The target was a bacterial heavy-metal-associated domain-containing protein.

Target sequence: MTVDIKSKSIMCSGCAQTITKALMGVIGVKSVSVDVPKKTVTVDFDERTTSELVLRTVMIGAGYPPDA

Starting antibody Fv (numbered sequentially along each chain, with H: for heavy, L: for light and no prefix for target residues): VH: QVQLVQSGAEVKKPGASVKVSCKASGYTFTDHFMHWVRQAPGQGLEWMGTIYPKLDYKNYAQKFQGRVSMTRDTSTSTVYMELSSLRYEDTAVYYCARGIEFEIGPGYPGFPSGFDYWGQGTLVTVSS VL: QSVLTQPASVSGSPGQSITISCTGTSSDVGRHNYFSWYQQHPGKAPKLMIYEDSKRPSGVSSRFSGSKSGNTASLTISGLQAEDEADYYCFSILSLSRQVFGGGTKLTVL

Folding the sequences together gives this model.
């Protein structure tokens, strides 16, 4: 399953590295890509193992809260 | 020794606004979400929204979108909830409640949830 | 109307065990949605009894236990006592903007 999560806090490649590291630590996440100009995180994950709620919460904890 | 102390009871007319404060002590204010939950007389608990003070990050229940505003002042460890365009059905006790600290870590399959400390409640009465 | 369904009331005698159920819809509640339980005495703020389905916070009696099976959470109170007479609410986070309480269960102790 793939989800796009936007966050206006994404400003640079350092932000992308931090977000990728945090999300790749979640069991069930297969891949993460971050489009810095679009401020969008794309996560491919196993929906039987994790959920969008968990992914969004991890982003908040990493300092990059999703847009409302 | 965690304590959440809320502002006093309010009486408002329909169409007015109310702002309830919640002062936190005994813990690191910015490490926990703060939630607002209300209870109309004789009714159950209703979640209104949350604020994460570290980031000034907010999420509101859809029912209250456009009428609720949650803010914080980190210098006084205080959160505020403002509800506008008050109606008779907004008469309730309003609680602030501290969210359990979530851990970012490998391997947990769910989002931790719960409100481990509650304020004393603030009665807001809407009457003409 | 609540996404989480609880019985309106339950009753038991002192010393008995009782169980309060909390059932979500399968479209809204999955295996990754933790439940918590709150006790509320009249005129008082709610008190956390169980979080993350089955964990007890410090200071909560071991007579209180929680479990989850599928989309149904359960609160079990053993050795029922008069002070257990209260309202009980389940709670779950469906999304960051959809955090929901059950409708509540009034527990009466004979």
């Amino acid at each position: 399953m793939t989800v796009d999560i936007k966050s206006k806090s994404i400003m640079c490649s350092g932000c992308a590295q931090t977000i990728t590291k945090a999300l790749m630590g979640v069991i069930g996440v297969k891949s993460v890509s971050v489009d810095v100009p679009k401020k969008t995180v794309t996560v491919d994950f196993d929906e039987r193992t994790t959920s969008e709620l968990v992914l969004r919460t991890v982003m908040i904890g990493a300092g990059y809260p999703p847009d409302a | 020794q965690v304590q959440l102390v809320q502002s006093g009871a309010e009486v408002k007319k329909p169409g007015a606004s109310v702002k309830v404060s919640c002062k936190a002590s005994g813990y690191t204010f910015t490490d926990h979400f703060m939630h607002w939950v209300r209870q109309a007389p004789g009714q159950g608990l209703e979640w209104m929204g949350t604020i994460y003070p570290k980031l000034d990050y907010k999420n509101y229940a859809q029912k209250f979108q456009g009428r609720v505003s949650m803010t914080r002042d980190t210098s006084t460890s205080t959160v505020y909830m403002e509800l506008s365009s008050l109606r008779y059905e907004d008469t309730a006790v309003y609680y602030c409640a501290r969210g359990i600290e979530f851990e970012i870590g490998p391997g947990y399959p769910g989002f931790p949830s719960g409100f481990d400390y509650w304020g004393q409640g603030t009665l807001v009465t809407v009457s003409s | 109307q609540s996404v989480l369904t609880q019985p309106a009331s339950v009753s038991g005698s002192p010393g008995q065990s009782i169980t309060i159920s909390c059932t979500g819809t399968s479209s809204d509640v999955g295996r990754h949605n933790y439940f918590s339980w709150y006790q509320q005495h009249p005129g008082k703020a709610p008190k956390l009894m169980i979080y993350e389905d089955s964990k007890r916070p410090s200071g909560v009696s071991s007579r209180f236990s929680g479990s989850k099976s599928g989309n149904t959470a359960s609160l079990t109170i053993s050795g029922l006592q008069a002070e257990d007479e209260a309202d009980y609410y389940c709670f779950s986070i469906l999304s960051l903007s959809r955090q929901v309480f059950g409708g509540g269960t009034k527990l009466t102790v004979l």

All structures and binding outcomes here were predicted from modeled complexes, not measured.

The first candidate carried H:F111M in CDR-H3, and predicted recognition of the target continued essentially unaltered. Methionine lay against L53 and T57 on the target helix, just as phenylalanine had, suggesting that a long nonpolar side chain could stand in for the ring. The starting design remained the current lead.

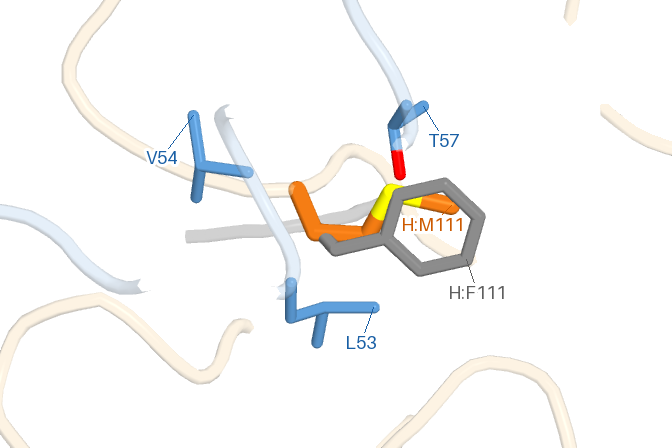
H:F111M beside target L53, V54 and T57, with the old side chain gray, the new one orange and target residues blue. Only one of the repeated predictions is pictured each time, with dashes for its possible hydrogen bonds; the text follows the consensus of the predictions, so the two can differ.

Swapping in L:L96G in CDR-L3 left the antibody a much weaker predicted binder. The leucine had rested on target L53, and with glycine the complex could not be modeled reliably. Removing the side chain probably cost hydrophobic contact and may also have loosened the loop. The edit was dropped.

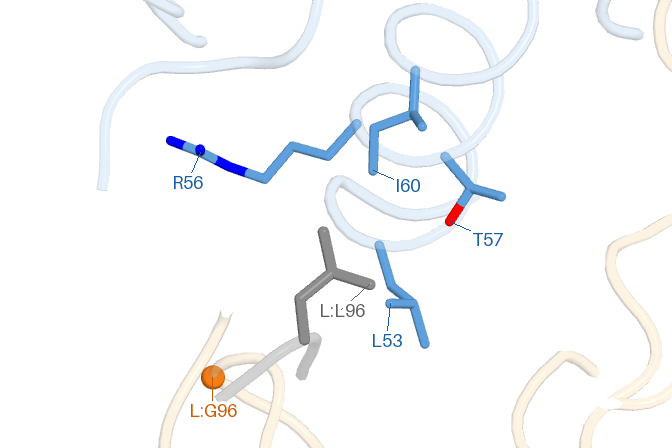
L:L96G laid onto the earlier pose, with target L53, R56, T57 and I60.

For H:F33Y/F102W with L:I93R/L94N, predicted binding was far lower. In the current lead, H:F33 of CDR-H1 met I60, H:F102 of CDR-H3 covered T57 and G61, and in CDR-L3, L:I93 touched L53 while L:L94 grazed it. The candidate had no dependable placement. Added polarity and bulk plausibly suited this largely nonpolar patch poorly, but no single edit could be blamed, and none was kept.

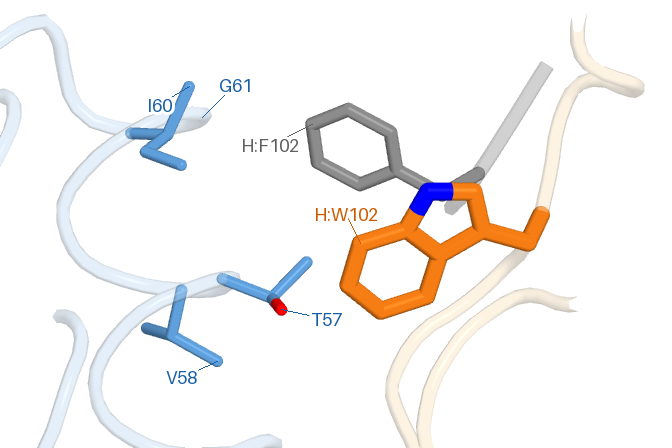
H:F102W laid onto the earlier pose, with target T57, V58, I60 and G61.

The prediction for L:I93P was an improvement. Proline kept the contact that isoleucine had made with L53, while H:I104 lost touch with G61. These contacts did not explain the gain, though proline restricts the backbone and may have favored a useful CDR-L3 shape. This candidate became the current lead.

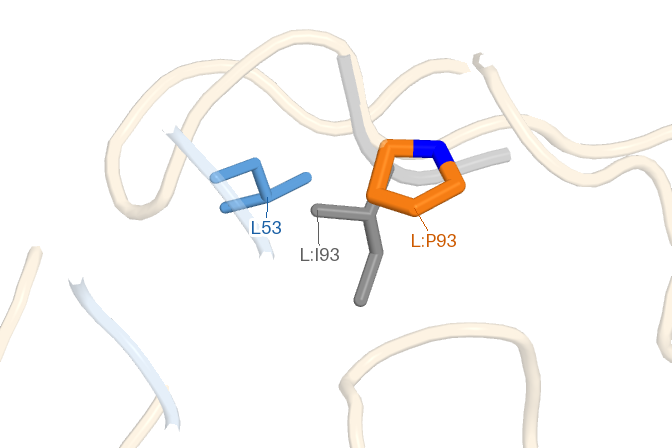
L:I93P beside target L53.

With L:S95G made, predicted recognition improved. Serine and glycine both only brushed L53, but neighboring L:L96 now reached R56. Meanwhile L:P93 eased off L53, and L:H32 in CDR-L1 lost packing against E47 and R48. Glycine's backbone freedom may have let CDR-L3 settle differently on the helix. The edit was carried forward.

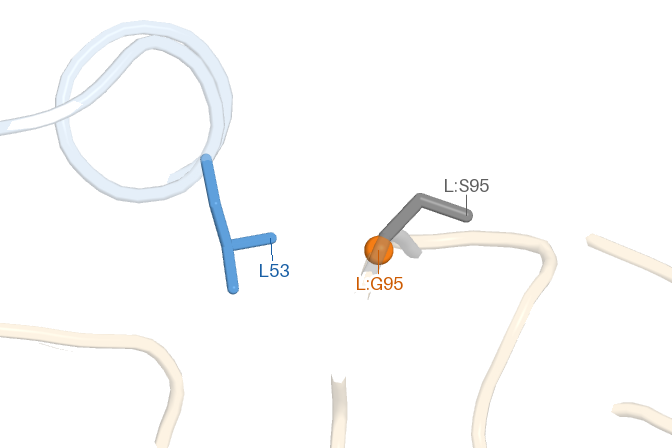
L:S95G beside target L53.

Swapping in H:E103I/I104V/Y108K/F111Y, all in CDR-H3, gave a stronger predicted binder. H:I104 had been back against G61 in the current lead, whereas the shorter valine met T57 and V58. H:Y111 spanned L53 and T57, where phenylalanine had by then held only T57. H:K108 gave up the tyrosine's contact with T57, H:103 made no lasting contact in either form, and H:F33 slipped off I60. The loop may have fitted the helix better overall, but the credit could not be divided. All four edits entered the current lead.

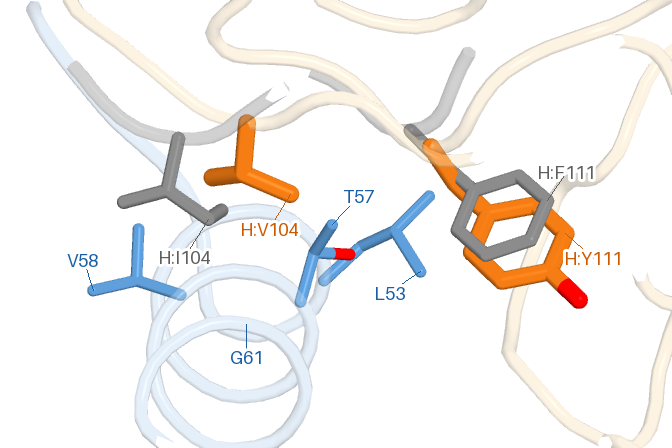
H:I104V/F111Y with target L53, T57, V58 and G61.

For H:S113D in CDR-H3 with L:R98K in CDR-L3, predicted binding was higher. Neither position touched the target consistently before or after, so the effect was presumably indirect. H:F33 regained I60 and H:P109 came to rest on V54. L:H32 traded a hydrogen bond to the T49 backbone for one to the T50 backbone and lost contact with V54. Both edits were kept, their separate contributions unknown.

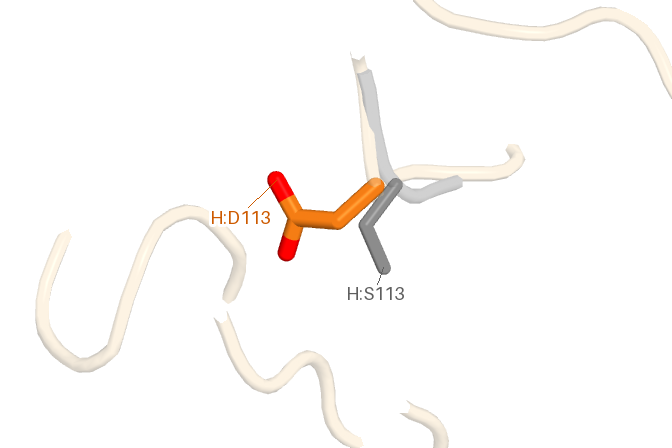
H:S113D, with no target residue close enough to be drawn.

H:Y52R/Y111S amounted to a large predicted setback. H:Y52 in CDR-H2 had leaned on I60, and H:Y111 on L53 and T57. With a charged side chain and a small polar one in their places, no reliable complex emerged. Loss of aromatic cover on the helix was a likely cause, although the pair did not show which edit mattered. The current lead stood.

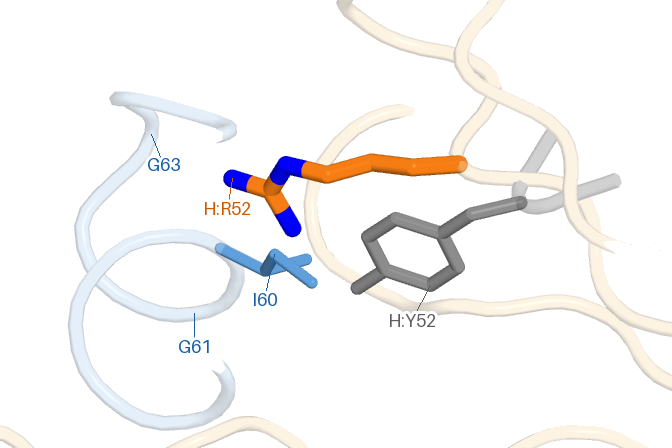
H:Y52R with target I60, G61 and G63.

When L:P93I restored the starting residue, predicted recognition deteriorated sharply. Isoleucine pressed against L53, which proline now only skimmed, so closer contact did not mean a better design. Both directions of this exchange favored proline, consistent with a role in shaping the loop. Proline stayed.

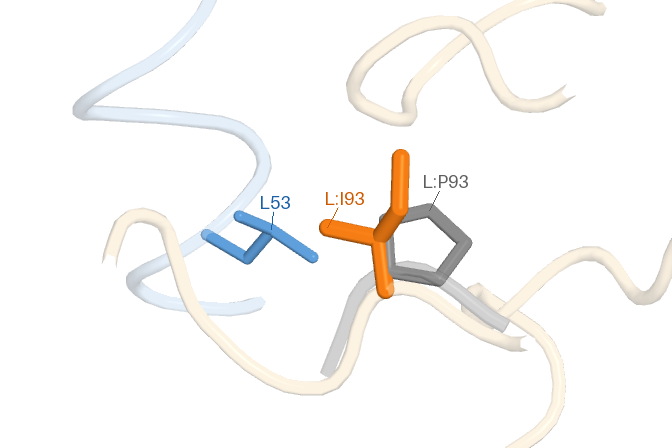
L:P93I beside target L53.

Swapping in H:Y111S alone left a far weaker predicted binder. Tyrosine had covered L53 and T57, and the serine candidate had no trustworthy pose. This edit was therefore enough to account for the loss with H:Y52R/Y111S, leaving the arginine's own effect unknown. Since methionine had earlier matched phenylalanine, reach and nonpolar surface seemed more important here than a ring as such. Tyrosine was retained.

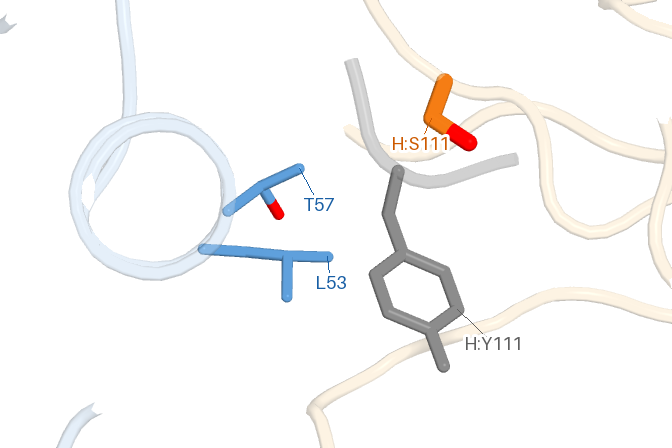
H:Y111S laid onto the earlier pose, with target L53 and T57.

For L:H32E/N33F in CDR-L1, predicted binding was much lower. Histidine had hydrogen-bonded to the backbone of R48 and T50 and nestled against T49, T50 and S51, whereas glutamate kept only S51. L:F33 made firmer contact with L53 than asparagine had, and H:Y57 lost its packing on P66. Glutamate normally cannot donate hydrogen bonds to backbone carbonyls, which may explain its poorer hold on this target loop, though it was not tested alone. Neither edit was kept.

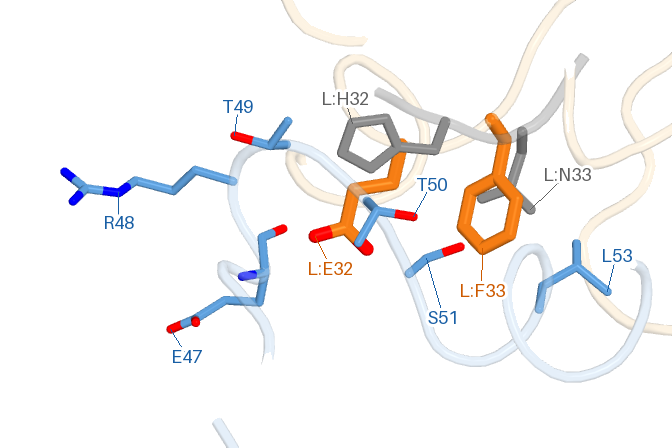
L:H32E/N33F with target E47, R48, T49, T50, S51 and L53.

The prediction for H:Y57V/Y111H was a major setback. H:Y57 in CDR-H2 had lain across I60, P65 and P66 and hydrogen-bonded to the P66 backbone, while H:Y111 covered L53 and T57. The candidate could not be placed with confidence. Valine lacks tyrosine's reach and hydroxyl, and histidine is smaller and more polar, so either could have contributed. The current lead was unchanged.

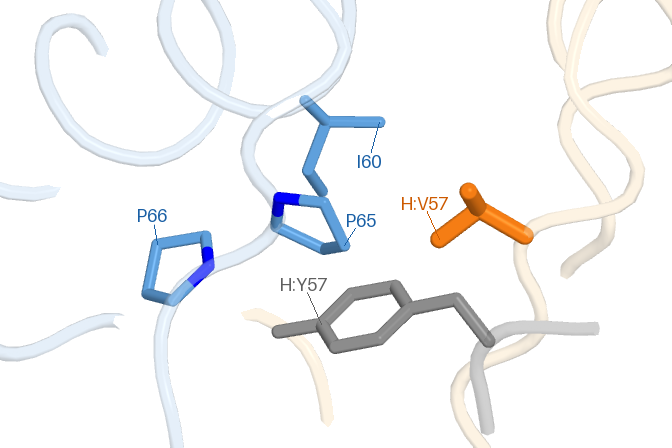
H:Y57V with target I60, P65 and P66.

With H:L55W made in CDR-H2, predicted recognition fell steeply. Leucine had sat on P65, whereas tryptophan touched G63 and hydrogen-bonded to the I60 backbone. H:Y57 lost both its packing and its hydrogen bond at P66, and H:P109 left V54. The bulky indole apparently gained its own bond at the expense of the surrounding fit, and it was not kept.

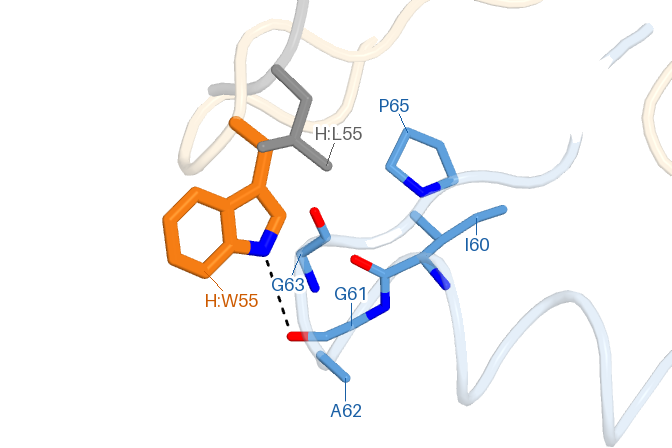
H:L55W with target I60, G61, A62, G63 and P65.

Swapping in H:Y57W gave a weaker predicted binder, though the loss was more moderate. Tryptophan preserved the contacts with I60 and P65 and the hydrogen bond to the P66 backbone, but no longer packed against P66. Aromatic rings often sit well on prolines, and tyrosine's shape seemed the better match for this pair. Tyrosine stayed.

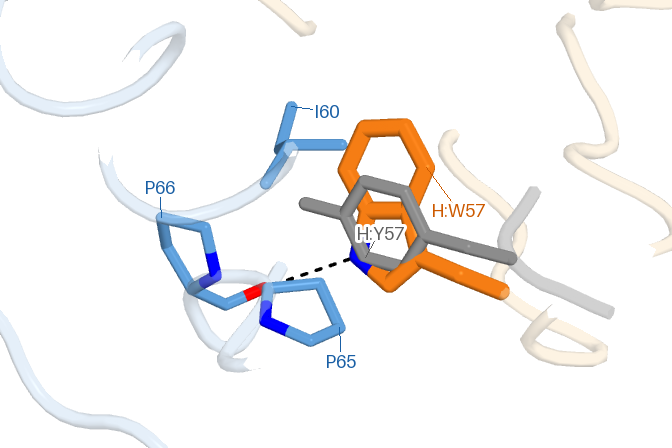
H:Y57W with target I60, P65 and P66.

For H:V104Q, predicted binding was about steady. Valine had touched V58 and G61, and glutamine kept only G61. This CDR-H3 position thus appeared to tolerate a polar side chain, with the V58 contact contributing little. The current lead kept valine.

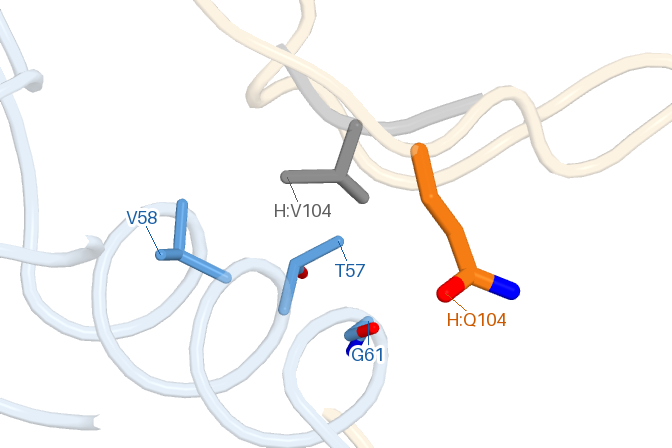
H:V104Q with target T57, V58 and G61.

H:F102W/Y111F with L:N33K/G95R came out as a large predicted setback. H:W102 kept I60 and G61 but lost T57, and H:F111 moved from L53 and T57 to V54. L:K33 lost the asparagine's light touch on L53, while L:R95, like glycine, only grazed it. The whole pose shifted: H:P109 moved from V54 to V26, H:P112 met T57 and L:Y34 met V54, while H:Y57 lost packing on P66 and H:V104 left V58. The new contacts apparently did not compensate, but the cause could not be assigned to one edit. All were discarded.

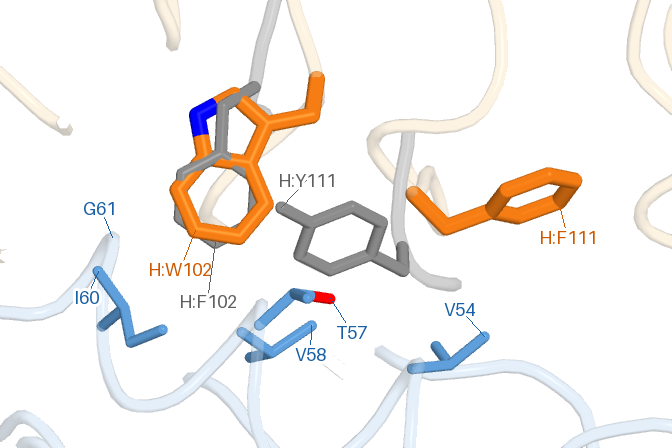
H:F102W/Y111F with target V54, T57, V58, I60 and G61, the old binder laid onto the new pose.

When H:P109L/Y111I was made, predicted recognition deteriorated greatly. Proline had rested on V54, but leucine only brushed V26 and V54. Isoleucine skimmed V54 and T57 instead of covering L53 and T57, and L:H32 lost its hydrogen bond to T50. Hydrophobicity alone seemed insufficient, with the shorter reach at H:111 and the loss of proline's rigidity both possible causes. Neither edit was kept.

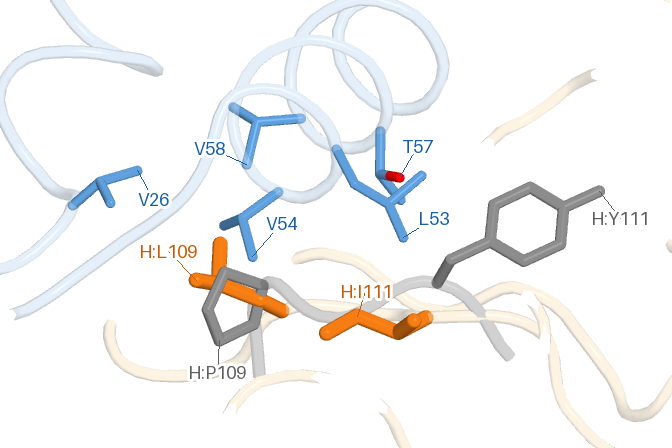
H:P109L/Y111I with target V26, L53, V54, T57 and V58.

The best design overall carried H:E103I/I104V/Y108K/F111Y/S113D and L:I93P/S95G/R98K. It was predicted to bind far better than the starting antibody, with a confidently modeled interface.

Final sequence: VH: QVQLVQSGAEVKKPGASVKVSCKASGYTFTDHFMHWVRQAPGQGLEWMGTIYPKLDYKNYAQKFQGRVSMTRDTSTSTVYMELSSLRYEDTAVYYCARGIEFIVGPGKPGYPDGFDYWGQGTLVTVSS VL: QSVLTQPASVSGSPGQSITISCTGTSSDVGRHNYFSWYQQHPGKAPKLMIYEDSKRPSGVSSRFSGSKSGNTASLTISGLQAEDEADYYCFSPLGLSKQVFGGGTKLTVL

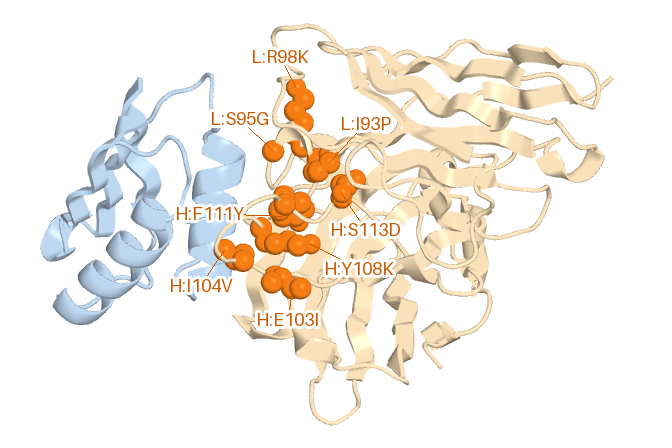
The whole final complex, with the target pale blue, the binder pale orange and side chains that differ from the start as orange spheres.

The predictions favored nonpolar cover of the target helix from L53 to G61, with backbone hydrogen bonds to the loops on either side. On the helix, they favored a large side chain at H:111 spanning L53 and T57 (tyrosine in the best design) and leucine at L:96 against L53, R56 and I60. H:F33, H:Y52 and H:F102 surrounded I60, and H:P109 met V54, although none of these was edited alone. On the loops, the preferred arrangement was tyrosine at H:57 on P65 and P66, a modest leucine at H:55, and, on less direct evidence, a hydrogen-bond donor such as histidine at L:32 toward R48 and T50. Proline at L:93 and glycine at L:95 were favored despite little contact, probably for loop shape, while H:104 was more forgiving.

The changes to avoid, by these predictions, were shrinking H:111 or L:96 to serine or glycine, putting tryptophan at H:55 or H:57, and giving up the proline at L:93 for closer contact with L53.